# A minibinder against 3-oxoacyl-[acyl-carrier protein] reductase

The binder covers a surface of helices, loops and strands on 3-oxoacyl-[acyl-carrier protein] reductase, where aromatic side chains lie among polar and charged ones. It has 79 residues and meets this surface mainly through its first two helices. None of these binders has been made or tested, so every structure and binding effect is a prediction.

Target sequence: MRLNEEVAIVTGSTTGIGYSIAKQLVKHGVAVVINGRNEEMVKATVLELQALGGNVVGLAKPVECFDTGDELVKLAVKEFGKATILVNNAGMIADQMSYKMSDDAFSDVIDVHVKGTFFCTRPFVQQLKKQRIPGHIINMTSTAGLEGTIGQVNYSAAKAAINGMTWTLAKELQRDHIQVNAIAPAALTNMTRPYIEKARRKAAESGTELPSYWKIGSPDDVADFVIHLFKQENSEESGMIYGVNGTNIVRWHPPYSEPYSLNEHK

Starting binder: SKFRPADTPEGRAEIQLLRHNIRLHGFSEYDEAVAVLRDVGDIMDVDEERVQEAIREAEEAGADLSSEKLADILEKMLR

Predicted starting complex, target first:
Amino acid sequence: MRLNEEVAIVTGSTTGIGYSIAKQLVKHGVAVVINGRNEEMVKATVLELQALGGNVVGLAKPVECFDTGDELVKLAVKEFGKATILVNNAGMIADQMSYKMSDDAFSDVIDVHVKGTFFCTRPFVQQLKKQRIPGHIINMTSTAGLEGTIGQVNYSAAKAAINGMTWTLAKELQRDHIQVNAIAPAALTNMTRPYIEKARRKAAESGTELPSYWKIGSPDDVADFVIHLFKQENSEESGMIYGVNGTNIVRWHPPYSEPYSLNEHK
Amino acid sequence: SKFRPADTPEGRAEIQLLRHNIRLHGFSEYDEAVAVLRDVGDIMDVDEERVQEAIREAEEAGADLSSEKLADILEKMLR
Repeated sequence: MRLNEEVAIVTGSTTGIGYSIAKQLVKHGVAVVINGRNEEMVKATVLELQALGGNVVGLAKPVECFDTGDELVKLAVKEFGKATILVNNAGMIADQMSYKMSDDAFSDVIDVHVKGTFFCTRPFVQQLKKQRIPGHIINMTSTAGLEGTIGQVNYSAAKAAINGMTWTLAKELQRDHIQVNAIAPAALTNMTRPYIEKARRKAAESGTELPSYWKIGSPDDVADFVIHLFKQENSEESGMIYGVNGTNIVRWHPPYSEPYSLNEHK
Repeated sequence: SKFRPADTPEGRAEIQLLRHNIRLHGFSEYDEAVAVLRDVGDIMDVDEERVQEAIREAEEAGADLSSEKLADILEKMLR
């Protein structure tokens, strides 16, 4: 994929990983549509990326609104003639143990992640098929959707749904040359920071390199991997979930099954 | 410390991340696997007895010790 000819929609792109992805796309000559909930933050982000020389516009609208995806695609086509990359990054957390979790904490997380992903994906795919051009969808997921995480039944459910959508869409859209992959990024937390600092001090004191299992990547590392995926000429890899922590990358393959014998399990 | 990472959702998520990174890190010799267990134990202030139990578990795995098994042992050590 030659990036300087591409047009990307990045949801939830005023902060964090979404912003880092949008910034790296701009640096590679990609035209970018910024999205977020806060109009002032969207405008500020657009101005900032334009100051870097980017072709950038923005839309302040929640992704879980059923028509947000239509408006994002229409904006991309109006300003840049097409939409060829969709990064479904908008998200939220509302962690709680299952038996204490409020209805709103559950519903809101499902709405933003699951509905927000699909409502943007459908019009994006429709436009690519109308123009008969290839495209690439990146869904931001989590190992919570693969392994489960205590205190995150809502987030785990939403991310598992995104994994399911990634797998299905990859199969459906193969003939259209639309790749659909997902990224499960590492999360840096306040609890991890003290351990990482202690590990860095220990390595420095002994004159050794920090062991890789103490390295935790940044939003910029995720963005670098997204650019790497888009630069893979002749790659048609689709339906893959990539675990990303800095430069430590893994593939999470779709699940497989094995026989369970009733006669062997008395 | 009275507080252990496994006692909170945040702490459990961090143990899963560390477990994942250990699986990717791998090792080529048993002494490297032991060094990983000792390093994590030191950094996270794990009781020496629990570190020794983890090392015994790795030793008992013998030729079956894999990056996946080492990650399992480490998660148990941190709980």

Each design makes one or more replacements in the best design so far and is compared with it. Target residues are labelled as such; all others belong to the binder.

## 1. R12K

Q: Is the R12K variant expected to bind less well than the starting binder?

A: No, comparable binding is expected. In helix 1, R12 rests against target I150, whereas the shorter lysine finds no lasting partner. That contact appears dispensable, but with no benefit from the change, R12 stays.

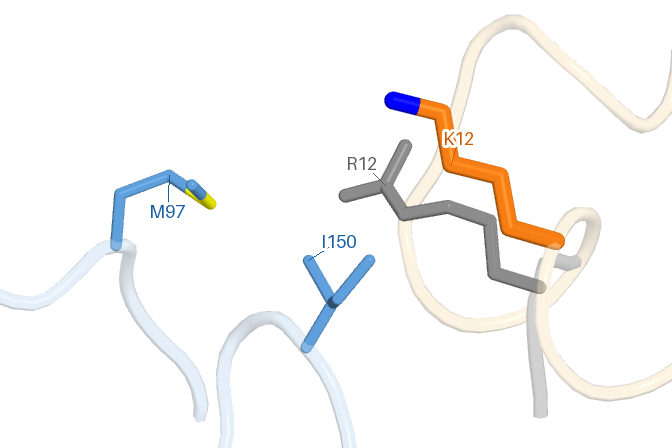
R12K near target M97 and I150, with the old side chain gray, the new one orange and target residues blue. Throughout, dashed lines are the polar contacts of just the one model drawn; a bond that most other predictions lack is treated as absent in the text.

## 2. Q16K

Q: Would Q16K hurt how this binder sticks to the target?

A: No, it is predicted to have no real effect. Q16 in helix 1 has no stable contact here, and lysine adds a salt bridge to target D95. Meanwhile L17 leaves target I216 and I43 loses its backbone hydrogen bond to target K198, which may offset the gain. Q16 stays.

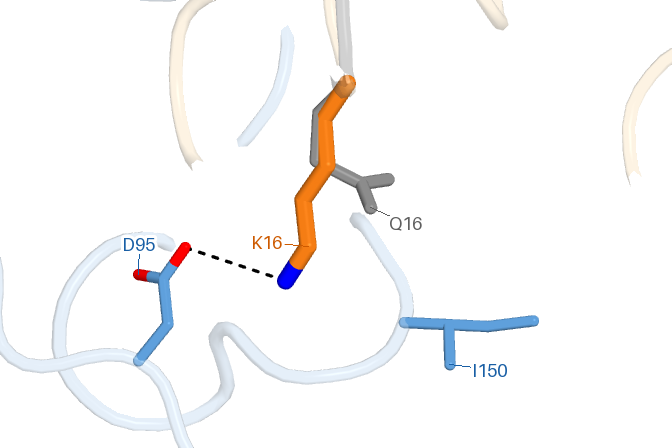
Q16K near target D95 and I150, with the old binder laid onto the new pose.

## 3. D42W

Q: Is the D42W variant worth synthesizing if my goal is tighter predicted binding?

A: No, it is expected to bind worse. D42 in helix 2 forms a salt bridge with target K202 and a backbone hydrogen bond to target K198. The variant cannot be placed reliably on the target, perhaps because a bulky neutral ring replaces a charge suited to these lysines. D42 stays.

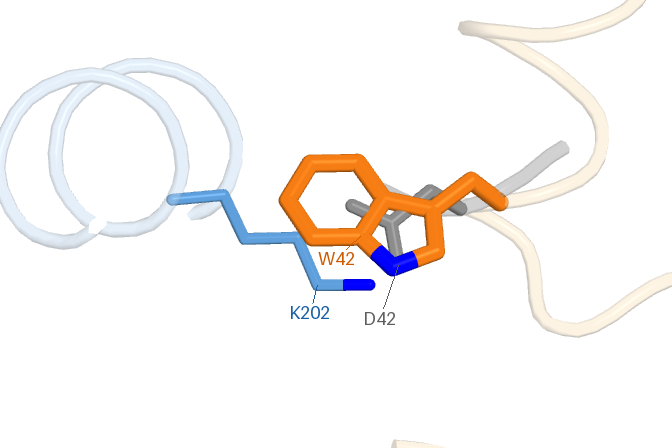
D42W beside target K202.

## 4. I43Y

Q: Briefly: I43Y and binding?

A: It impairs predicted binding. I43 in helix 2 nestles among target Y195, K198, A199, K202 and W214. With tyrosine, the binder's position becomes uncertain. A longer side chain with a polar tip plausibly fits this enclosed spot poorly, and I43 is retained.

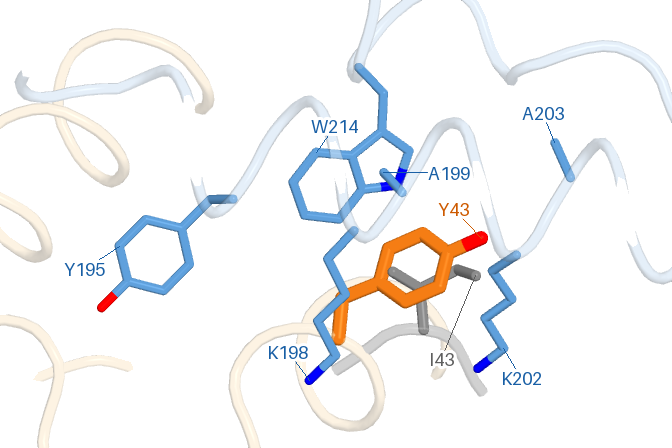
I43Y among target Y195, K198, A199, K202 and W214.

## 5. D39H

Q: Should I prioritize D39H when choosing which binders to make?

A: No, deprioritize it; computed binding falls. From helix 2, D39 pairs with target K202 and hydrogen-bonds to target Y213 and W214. No dependable arrangement emerges for the variant. Histidine, larger and mostly neutral, probably cannot serve these partners as a carboxylate does, so D39 stays.

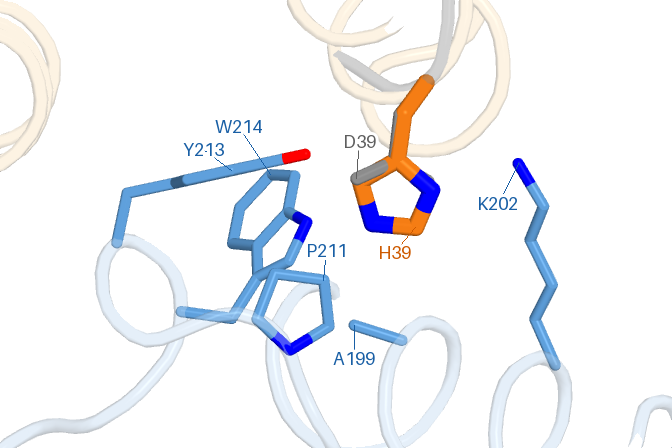
D39H near target K202, Y213 and W214, with the variant laid onto the earlier design's pose.

## 6. R23D

Q: Is the R23D variant predicted to bind less well than the best design so far?

A: No; better binding is predicted. R23 in helix 1 only grazes target E147, and aspartate holds no contact. Elsewhere, E10 gains target M191, E14 trades target T189 for target Y195 and W214, and P5 leaves target Y195. The benefit may come from this repacking, since the contacts at position 23 do not explain it. R23D is carried forward.

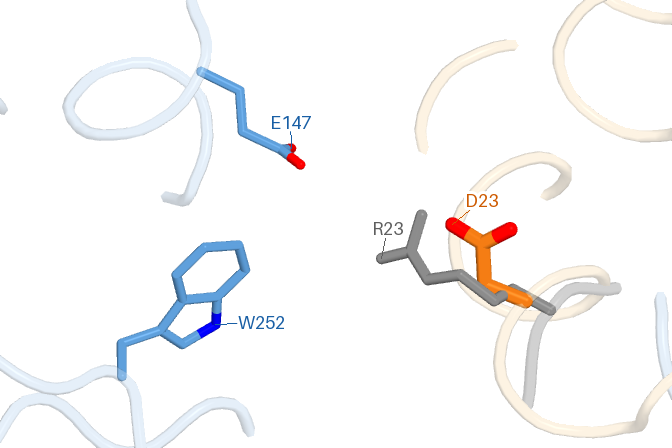
R23D near target E147 and W252.

## 7. E14A

Q: Would E14A hurt the binder's hold on the target?

A: No, little effect is expected. E14 in helix 1 lies against target Y195, I196 and W214, while alanine reaches only the tyrosine. New contacts of E10 with target Y195 and of A13 with target M191 may compensate. The best design so far is unchanged.

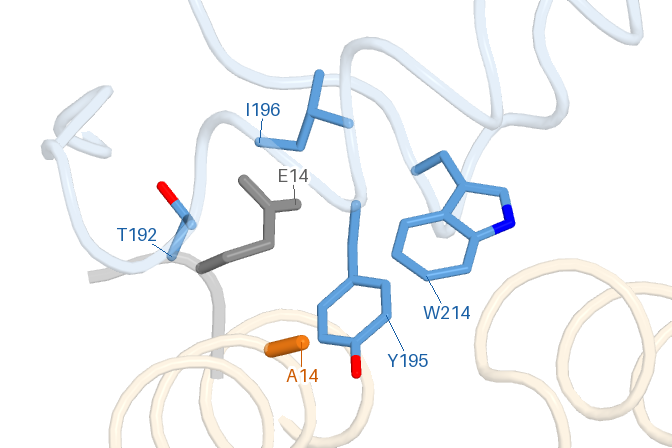
E14A beside target Y195, I196 and W214.

## 8. D45G

Q: Is D45G worth making for tighter predicted binding?

A: Probably not; modelled binding looks unchanged. D45, in the loop after helix 2, forms a salt bridge with target K198 that glycine gives up. Water competes for charged groups, which may be why this pair adds little. D45 stays.

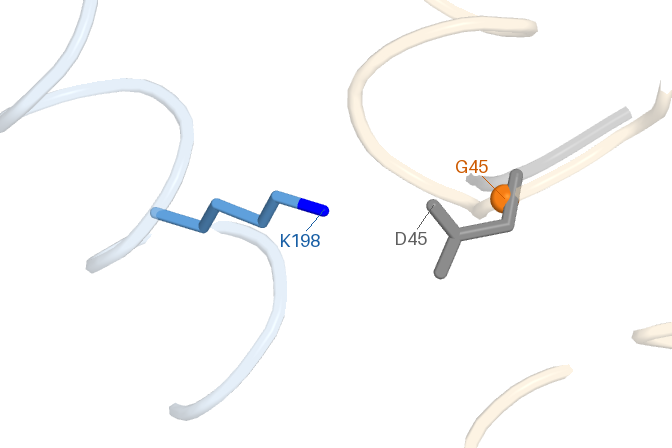
D45G beside target K198.

## 9. H20Q, D23R and R79S

Q: Briefly: H20Q, D23R and R79S together, and binding?

A: They are predicted to improve it. In helix 1, H20 touches target T143 and hydrogen-bonds to target E147, whereas Q20 only brushes target A186 and N245. The restored R23 now forms a salt bridge with target E147. Terminal position 79 skims target I150 both before and after.

Elsewhere, R12 leaves target I150 for a salt bridge with target D95. Removing the histidine may free target E147 to pair with arginine, but no replacement is tested alone. All three are carried forward.

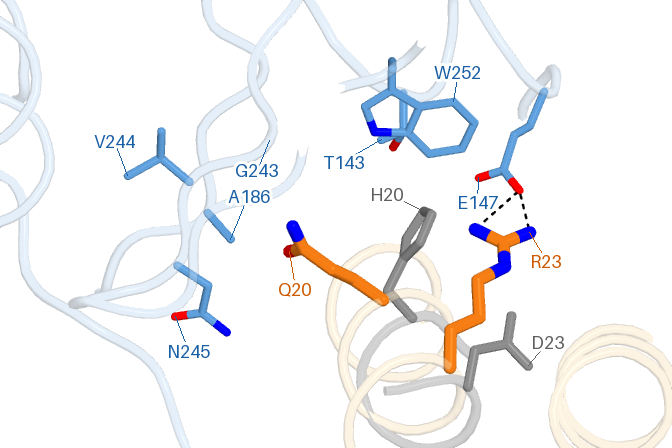
H20Q and D23R near target T143, E147, A186 and N245.

## 10. R12K, Q20M and R23Q

Q: Should I prioritize a binder with R12K, Q20M and R23Q?

A: No, deprioritize it; predicted binding falls sharply. These helix 1 replacements remove the salt bridges from R12 to target D95 and from R23 to target E147, along with Q20's faint contacts. None of the new side chains engages steadily, and the binder shifts.

Lost charge pairing is a plausible cause, though the blame cannot be divided. R12K has little predicted effect in design 1, but there R12 has no salt bridge to lose. All three are dropped.

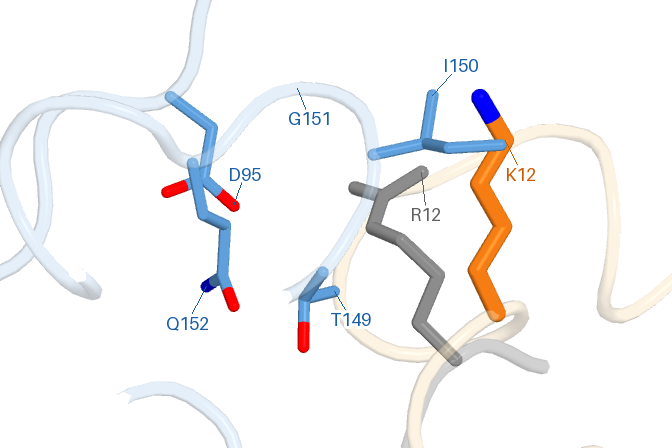
R12K near target D95, T149, I150 and Q152.

## 11. E10I, Q16L and D45K

Q: Is the variant with E10I, Q16L and D45K expected to bind less well than the best design so far?

A: Yes, much weaker binding is expected. In helix 1, E10 leans on target M191 and Q16 hydrogen-bonds to target T149, while loop residue D45 pairs with target K198. The variant has no trustworthy placement. Leucine's side chain cannot hydrogen-bond, and K45 may repel target K198, a penalty that the tolerated D45G avoids. The effects cannot be separated, and none of the replacements is kept.

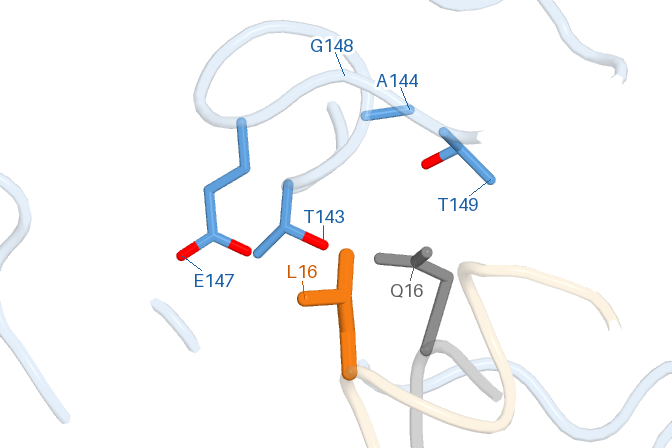
Q16L near target T143, E147 and T149.

## 12. M44V

Q: Would M44V hurt how this binder sticks?

A: Yes, it is predicted to hurt badly. M44 at the end of helix 2 spans target Y195 and W214, but valine reaches only the tyrosine. E14 also loses target W214, and R12 loses its salt bridge to target D95. Methionine's length seems necessary to cover both rings, and valine is also less suited to a helix. M44 stays.

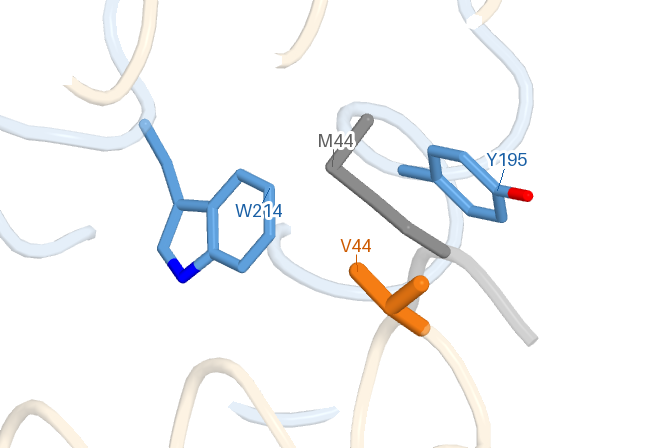
M44V beside target Y195 and W214.

## 13. Q16Y

Q: Is the Q16Y variant worth synthesizing for tighter predicted binding?

A: No, it is expected to bind far worse. Q16 in helix 1 touches and hydrogen-bonds to target T149, and tyrosine makes the same kinds of contact with target T143 instead. The ring may fit awkwardly, but this exchange alone does not explain so large a drop. Q16 stays.

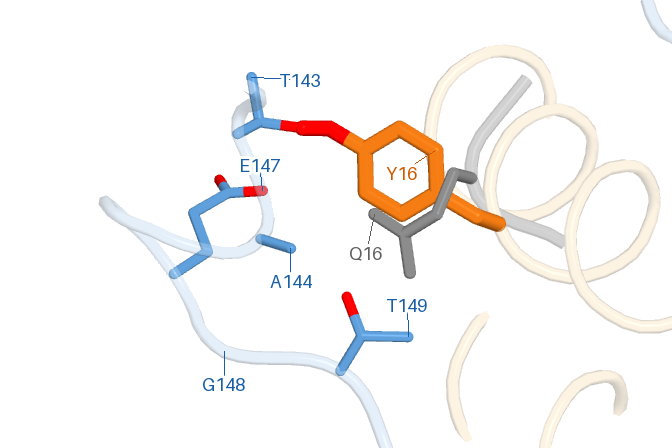
Q16Y near target T143, E147 and T149.

## 14. F27I

Q: Briefly: F27I and binding?

A: It improves computed binding. F27, in the loop after helix 1, makes no lasting contact, whereas isoleucine settles against target Y213. N21 also gains a hydrogen bond to the backbone of target S212, although D42 loses its backbone bond to target K198. The smaller, branched side chain probably fits better beside the tyrosine. F27I is carried forward.

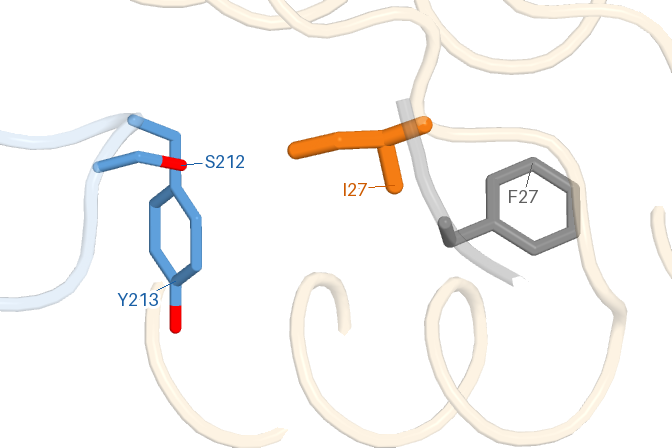
F27I beside target S212 and Y213.

## 15. E14A

Q: Should I prioritize E14A now that the binder carries H20Q, F27I and R79S?

A: Yes, prioritize it; predicted binding rises. Alanine in helix 1 again keeps target Y195 and gives up target I196 and W214, while E10 gains target Y195. Alanine favors helices and avoids placing a charge against nonpolar groups, but that is equally true in design 7, where it makes little difference. The surrounding sequence seems to matter in a way these contacts do not reveal. E14A is carried forward.

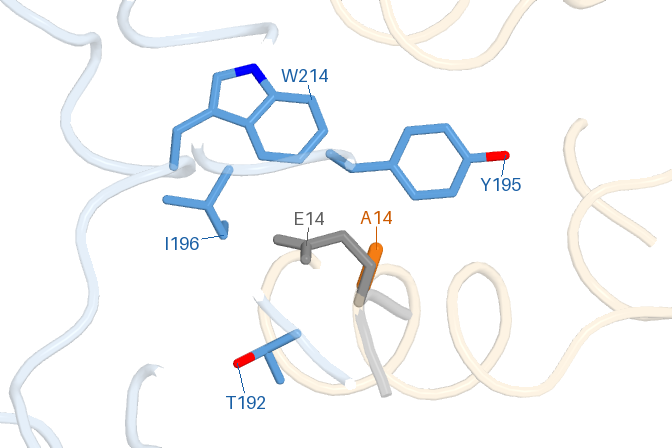
E14A near target T192, Y195, I196 and W214.

## 16. N21F

Q: Is the N21F variant predicted to bind less well than the best design so far?

A: Yes, far weaker binding is predicted. N21 in helix 1 hydrogen-bonds to target N245 and to the backbone of target S212, Y213 and K215. Phenylalanine lies against target S212 and Y213 but makes none of those bonds. H25 also loses target S212, and I27 loses target Y213. Nonpolar bulk apparently cannot stand in for the small amide, so N21 stays.

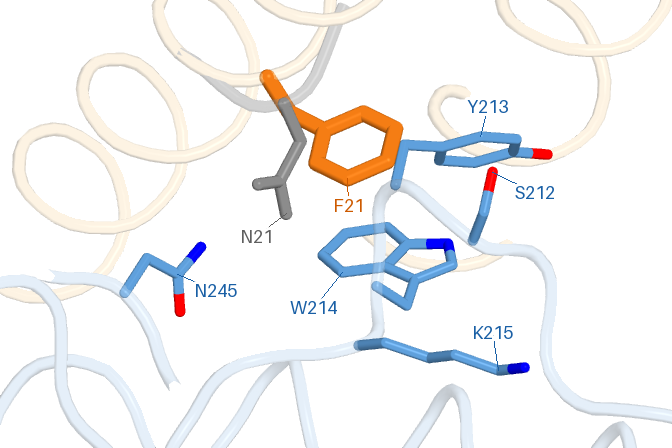
N21F among target S212, Y213, K215 and N245.

## The best design overall

Design 15 ranks highest, with far better predicted binding than the starting binder and a confidently modelled interface. It differs from the start by E14A, H20Q, F27I and R79S.

Final binder: SKFRPADTPEGRAAIQLLRQNIRLHGISEYDEAVAVLRDVGDIMDVDEERVQEAIREAEEAGADLSSEKLADILEKMLS

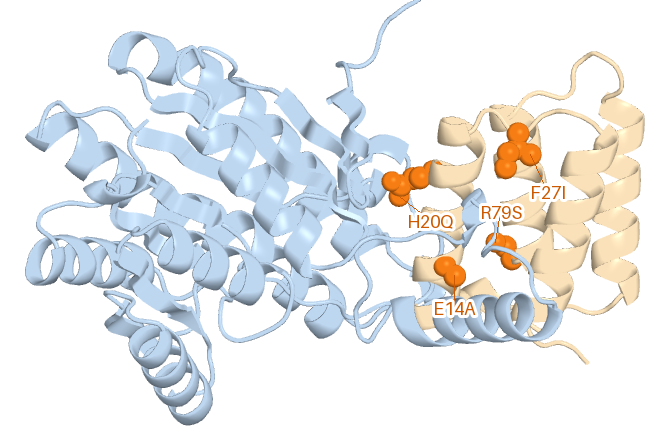
The final complex, with the target pale blue, the binder pale orange and side chains that differ from the start as orange spheres.

## What this target wants

The predictions favor well-fitted nonpolar side chains over target Y195, Y213 and W214. L18, I27, V36, V40, I43 and M44 provide this cover, with a small alanine at 14 helping in the final sequence. Shape matters: position 43 prefers isoleucine to tyrosine, and 44 prefers methionine to valine.

Around that patch, they favor matched polar groups: the small amide of N21 against the target backbone, glutamine at 16 beside target T149, and the acids D39 and D42 facing target K202. Arginines at 12 and 23, facing target D95 and E147, and glutamine at 20 also feature in the best designs, though their support comes from combined replacements. The salt bridge from D45 appears optional.

The predictions argue against putting rings at 16, 21, 39, 42 or 43, shortening M44 to valine, or giving up both of those arginine salt bridges at once.